# Nanobody design against an Alcaligenaceae transcriptional regulator

The starting nanobody covers a patch of helices and loops on an Alcaligenaceae transcriptional regulator, where tyrosines and small hydrophobic side chains lie among polar groups. All structures and outcomes here are computed predictions, untested by experiment.

Target sequence, possibly a single domain: MEKLKLEALAAYVKAKRGRLTDLAKGLGVSDSYLSQMISGERPMDPTYCVAIEKLTKGKVPRASCRPLDGHVIWSKPVRAPRASMTSEASA

Starting binder: EVQLVESGGGLVQPGGSLRLSCTTSTSISRFNVMGWYRQAPGKQRELVASIFKKGVIVYADSMKGRFTISRDNARNTVFLEMNNLTTEDTAVYYCNAKRLTPSDEEYSYWGQGTQVTVSS

In silico complex, binder last:
């Protein structure tokens, strides 16, 4: 089966008129392209998930845009603690 | 038709810096996303950084704070500034550009890659 409807993103765009169009503009895609990603008809690329989280100021977490495997994609550790001079924010 | 040419790779000592450039044969305004990926021997190609047409920037977690992506639209060039390099950053670095057609078809274009080697 293809990917499921992205419920968090769907709720975000439904909650306020113009959100779909604003988000699509920020991503550089058409409204239709974004709508297809939300409905599960088109795959949601992980890079777009991160951009969506950033554009929505955290209201739509990146893992919610990939509900089946986001926990794998973004659970990889940053380099070993000894090798890190600073903690990096998640992307 | 579309060509992406990477430059700026090379051999550098740990802790060193490099700046990669990717120049396109066409206006970068044609692309909705441009970015950098890398592939180390025996590993899968992984995202390093992307810049969206409207200015959103994305970094992979492990590169955040050490790498900076930027662009110069007038020169049709995207840059990757890499600082505090370690041997784990050794890889071939590829430029990528994505174009979305009016019929919602996405095309992806890749450069041939530039080698970055971090070795003492």
């Amino acid at each position: 089966m293809e990917k499921l409807k992205l419920e968090a993103l769907a709720a975000y765009v439904k909650a306020k008129r113009g959100r779909l169009t604003d988000l699509a503009k920020g991503l550089g895609v058409s409204d239709s392209y974004l709508s297809q990603m939300i409905s599960g008809e088109r795959p949601m690329d992980p890079t777009y998930c991160v951009a969506i989280e950033k554009l929505t100021k955290g209201k739509v977490p990146r893992a919610s845009c990939r509900p089946l495997d986001g926990h794998v994609i973004w659970s990889k550790p940053v380099r070993a603690p000894r090798a890190s001079m600073t903690s990096e924010a998640s992307a | 038709e579309v060509q992406l040419v990477e430059s700026g790779g090379g051999l550098v000592q740990p802790g060193g810096s490099l700046r990669l450039s990717c120049t396109t044969s066409t206006s970068i305004s044609r692309f909705n996303v441009m970015g950098w990926y890398r592939q180390a021997p025996g590993k899968q190609r992984e995202l390093v950084a992307s810049i969206f047409k409207k200015g959103v920037i994305v970094y992979a977690d492990s590169m955040k704070g050490r790498f900076t992506i930027s662009r110069d639209n007038a020169r049709n060039t995207v840059f990757l500034e890499m600082n505090n390099l370690t041997t784990e950053d050794t890889a071939v670095y590829y430029c990528n550009a994505k174009r979305l057609t009016p019929s919602d078809e996405e095309y992806s274009y890749w450069g041939q890659g530039t080698q970055v080697t971090v070795s003492s």

Numbering is sequential along each chain, without an antibody scheme. Every change is to the binder, and each candidate is compared with the parent, the best design so far.

## 1. V33N + K54N

Is V33N + K54N positive, negative or null for affinity?

Result: Negative, by prediction. In CDR1, Val33 rests against target Tyr48, which polar Asn33 hardly reaches. In CDR2, Asn54 keeps the contact with target Gly26. Lost hydrophobic packing may explain the decline.

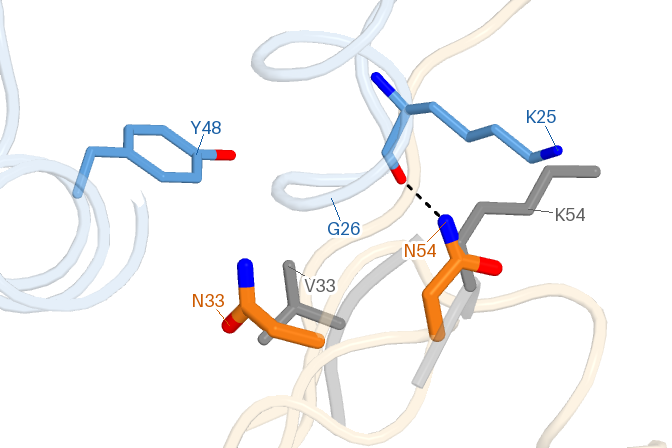
K54N + V33N near target Gly26 and Tyr48, with old side chains gray, new ones orange and target residues blue. Dashes in these pictures mark polar contacts in a single prediction; the text counts only contacts that most of the models share.

## 2. V58L + E106Y

True or false: V58L + E106Y costs the binder some binding.

Result: True; the predicted loss is large. The parent's Val58 (CDR2) sits against target Thr47, Val50 and Ala51, while Glu106 (CDR3) hydrogen-bonds to target Tyr48. Either larger replacement might fit poorly, but no reliable pose emerges to tell.

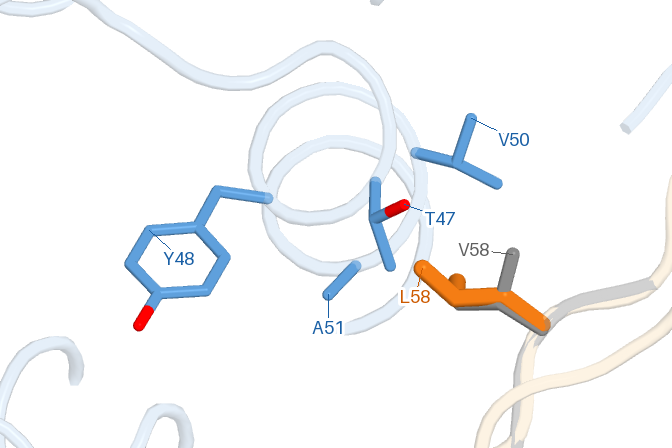
V58L, laid onto the parent's pose, near target Thr47, Val50 and Ala51.

## 3. Y59F + D104N

Does Y59F + D104N hurt binding?

Result: No, predicted binding is essentially unchanged, and the parent stays. Like aspartate, Asn104 in CDR3 touches target Tyr33 and hydrogen-bonds to Ser30 and, through backbone, Arg42. It also bonds to Ser32. The charge therefore seems dispensable. Neither residue at CDR2 position 59 makes steady contact.

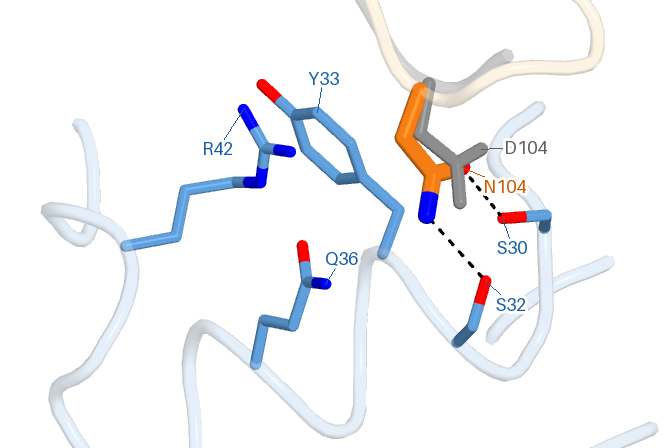
D104N near target Ser30, Ser32, Tyr33 and Arg42.

## 4. I57W + Y59Q

Is I57W + Y59Q neutral for binding?

Result: No, it is predicted to be detrimental. CDR2 position 57 keeps its backbone hydrogen bond to target Lys54, and position 59 still has no lasting contact. The contacts leave this decline unexplained.

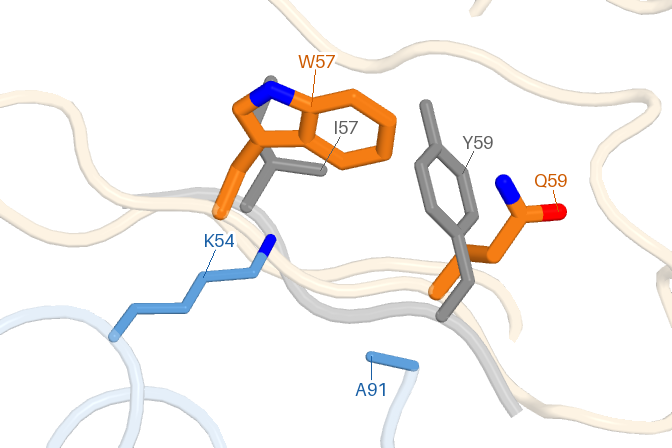
I57W + Y59Q near target Lys54 and Ala91.

## 5. L100I + D104L

Following L100I + D104L, how does binding compare with the parent's?

Result: It is modelled as worse. Leu100 in CDR3 lies against target Val29 and Tyr33; isoleucine retains only Tyr33. Nonpolar Leu104 gives up the hydrogen bond to target Ser30, and binder Asn32 loses its bond to target Tyr48. Any of these losses could contribute.

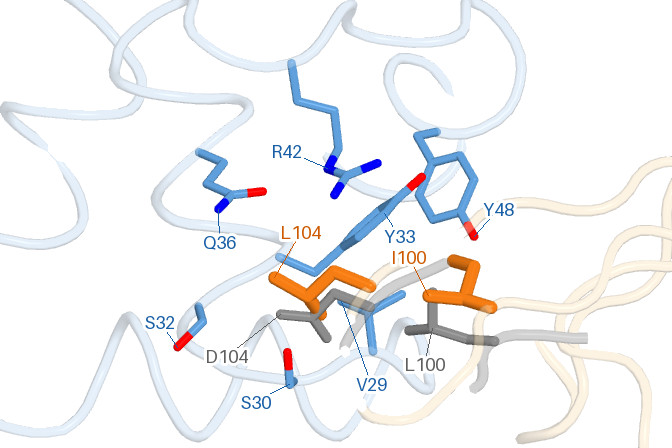
D104L + L100I near target Val29, Ser30 and Tyr33.

## 6. K53R + D104G

Does K53R + D104G compromise recognition of the target?

Result: No, predicted recognition improves, making this the new parent. Lys53 in CDR2 has no steady partner, whereas arginine hydrogen-bonds to the backbone of target Gly28. Gly104 keeps only the backbone bond to target Arg42. The pose shifts, and binder Asn32 bonds to target Leu27's backbone. These new bonds may outweigh the losses.

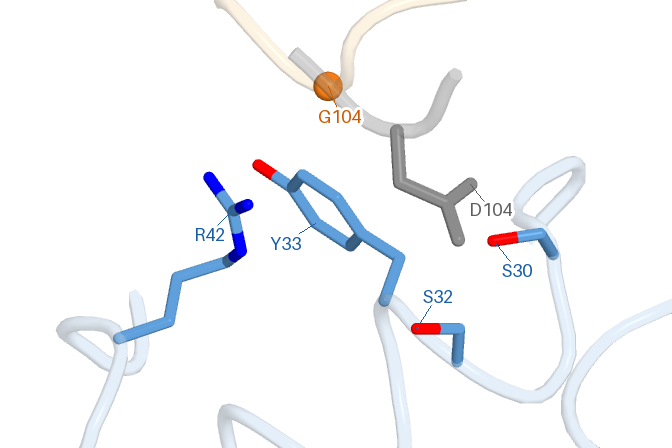
D104G near target Ser30, Tyr33 and Arg42.

## 7. F52I + K54H

Is F52I + K54H positive, negative or null for affinity?

Result: Strongly negative, the prediction says, with no trustworthy pose. In the parent, CDR2's Phe52 spans target Leu27, Thr47, Tyr48 and Ala51, and binder Lys54 touches target Gly26 and Gly28. Isoleucine probably cannot replace the broad ring, though histidine may share responsibility.

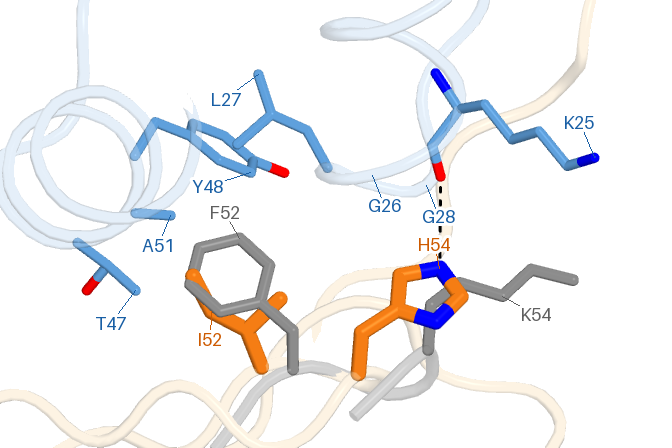
F52I + K54H near target Gly26, Leu27, Tyr48 and Ala51.

## 8. V56G + G104D

True or false: V56G + G104D costs the binder some binding.

Result: True; predicted binding falls sharply, and the pose is uncertain. Glycine removes the CDR2 side chain that meets target Ala51 and Leu55, and may loosen the loop. It is the likelier cause, since the starting design accommodates Asp104.

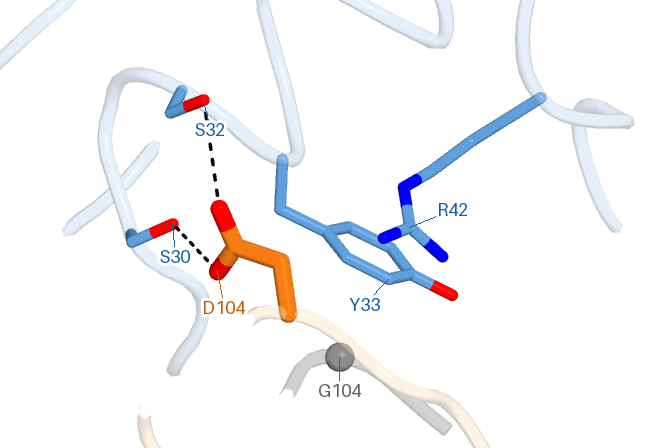
G104D near target Ser30, Tyr33 and Arg42.

## 9. K54T + R99E

Does K54T + R99E hurt binding?

Result: No, it is predicted to help, and both changes carry forward. Thr54 stays against target Gly26 and adds a hydrogen bond to its backbone, a natural role for a short hydroxyl side chain. CDR3 position 99 has no steady contact either way. In the shifted pose, framework Tyr37 bonds to target Thr47, while Arg53 loses its bond to target Gly28. Neither change can be credited alone.

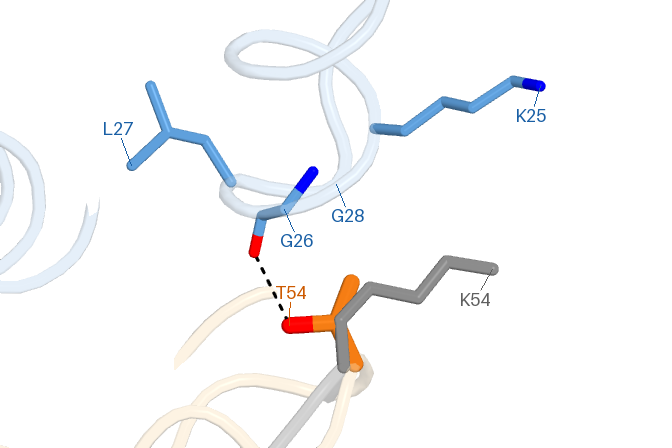
K54T near target Gly26 and Gly28.

## 10. L100M + G104T

Is L100M + G104T neutral for binding?

Result: Yes, as modelled, so the parent stays. Flexible, hydrophobic methionine preserves leucine's contacts with target Val29 and Tyr33. Thr104 adds a hydrogen bond to target Arg42, and binder Glu105 forms a salt bridge with it, without evident benefit.

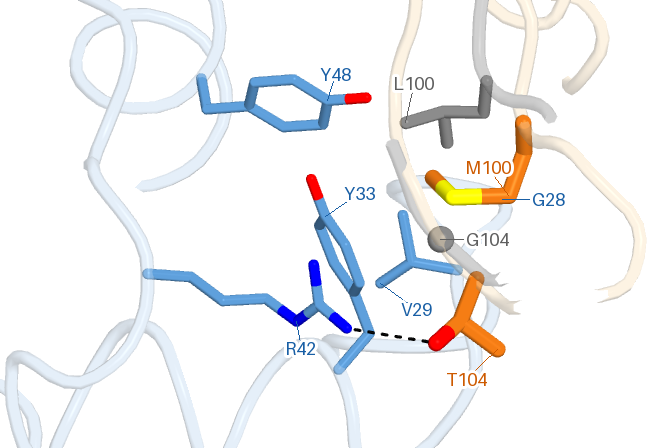
L100M + G104T near target Val29, Tyr33 and Arg42.

## 11. G104D + S108N

Following G104D + S108N, how does binding compare with the parent's?

Result: It is predicted to be better, and this candidate becomes the parent. Asp104 regains the hydrogen bond to target Ser30 and the contact with Tyr33, while keeping the backbone bond to Arg42. That plausibly explains the gain, although an indirect effect of CDR3 position 108, which makes no steady contact, remains possible.

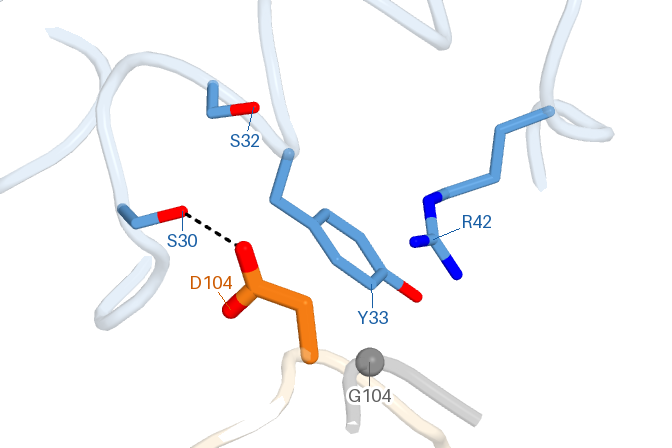
G104D beside target Ser30, Tyr33 and Arg42.

## 12. I28L + L100V

Does I28L + L100V compromise recognition of the target?

Result: Yes, computed recognition suffers. CDR1 position 28 has no stable contact before or after. Shorter Val100 keeps target Tyr33 but misses Val29. Binder Asn32 also trades its bonds to target Leu27 and Tyr48 for one to Gly28's backbone, suggesting the disturbance spreads.

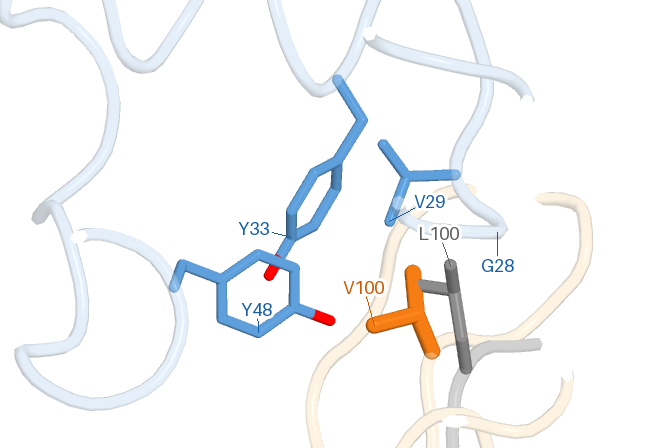
L100V near target Val29, Tyr33 and Tyr48.

## 13. V58I + L100V

Is V58I + L100V positive, negative or null for affinity?

Result: Negative, by prediction. Ile58 adds target Thr47 to valine's contacts with Val50 and Ala51. However, Val100 again misses target Val29, and binder Asn32 rearranges as before. The repetition points toward L100V.

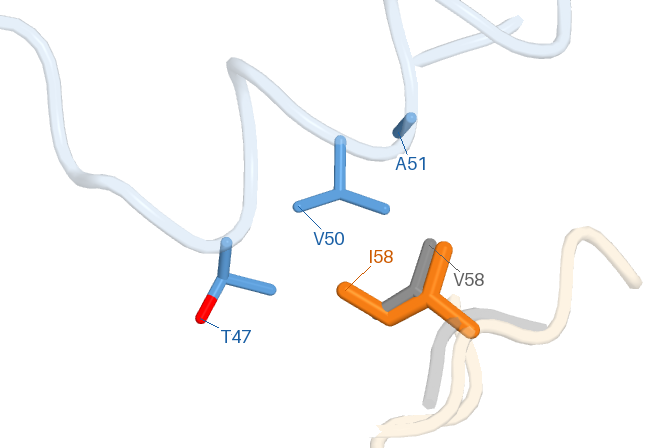
V58I near target Thr47, Val50 and Ala51.

## 14. T54A + L100V

True or false: T54A + L100V costs the binder some binding.

Result: False; predicted binding is retained, and the parent stays. Ala54 touches target Gly26 but lacks threonine's hydrogen bond. The pose shifts, Arg53 regains its bond to target Gly28, and Val100 reaches both target Val29 and Tyr33. Valine thus seems tolerable when both contacts survive.

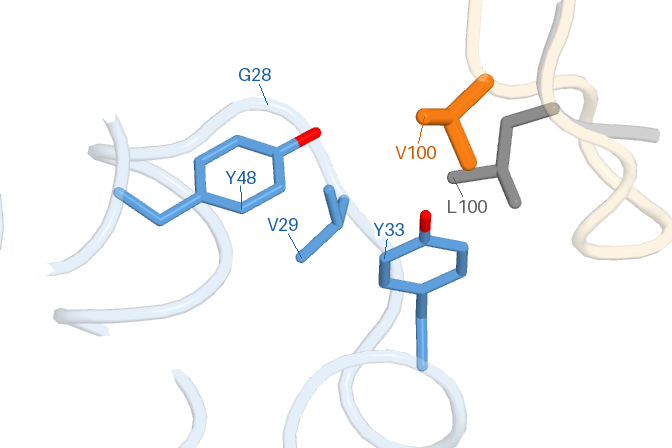
L100V beside target Val29 and Tyr33.

## 15. V58I + E105I

Does V58I + E105I hurt binding?

Result: No, modelled binding is much the same, and neither change is kept. Ile58 again adds target Thr47, while CDR3 position 105 has no steady partner as either residue. This supports L100V as the liability in candidate 13.

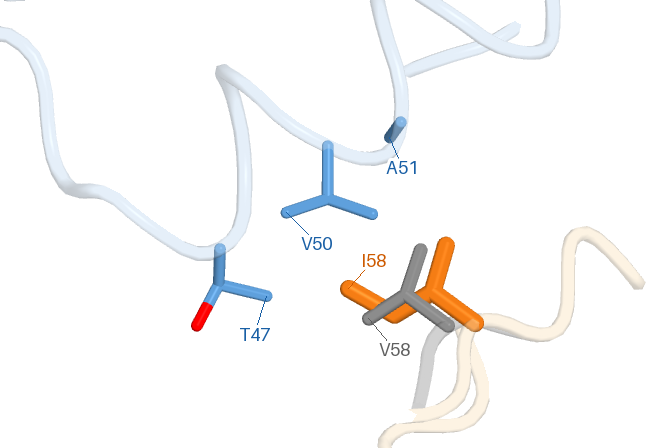
V58I beside target Thr47, Val50 and Ala51.

## 16. V56L + V58I

Is V56L + V58I neutral for binding?

Result: Yes, by prediction, so the parent stands. The parent's Val56 touches only target Leu55; leucine also reaches Ala51 and Lys54. Ile58 matches valine's contacts. Extra hydrophobic bulk seems to fit without helping.

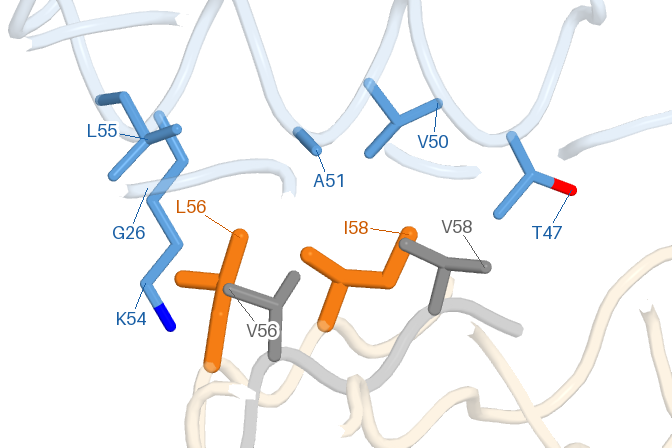
V56L + V58I near target Val50, Ala51, Lys54 and Leu55.

## What this target wants

Candidate 11 is the best overall, with a confidently modelled interface and far better predicted binding than the start. It carries K53R + K54T + R99E + S108N, with Asp104 restored.

Final binder: EVQLVESGGGLVQPGGSLRLSCTTSTSISRFNVMGWYRQAPGKQRELVASIFRTGVIVYADSMKGRFTISRDNARNTVFLEMNNLTTEDTAVYYCNAKELTPSDEEYNYWGQGTQVTVSS

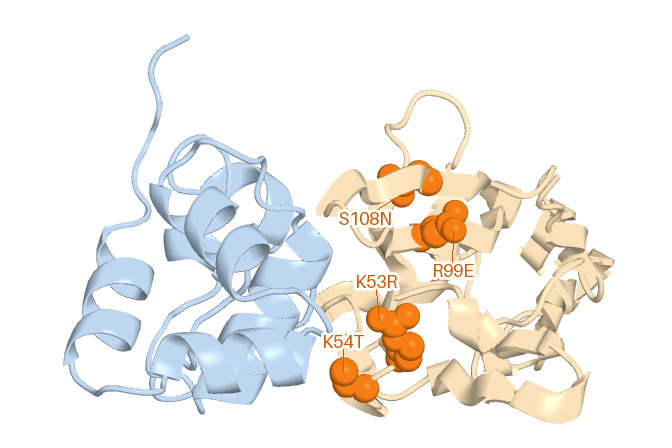
The whole final complex, with the target pale blue, the binder pale orange and side chains differing from the start as orange spheres.

The predictions favor a hydrophobic center: aromatic Phe52 and Val33 against target Tyr48, with valine or leucine at binder position 56 and valine or isoleucine at 58 along the target's Val50–Leu55 stretch. Binder position 100 does best reaching both target Val29 and Tyr33, as leucine and methionine do.

Around this center, the favored design places hydrogen-bonding side chains: Thr54 at target Gly26, Asp104 at target Ser30, and Asn32 and Glu106 at target Tyr48. Asparagine at 104 and alanine at 54 appear tolerable.

The predictions argue for caution with isoleucine or valine at 100, a polar residue at 33 and leucine at 104. Above all, they disfavor F52I + K54H, V56G + G104D and V58L + E106Y, each of which alters the hydrophobic center. Because changes come in pairs, these single-position preferences remain inferences.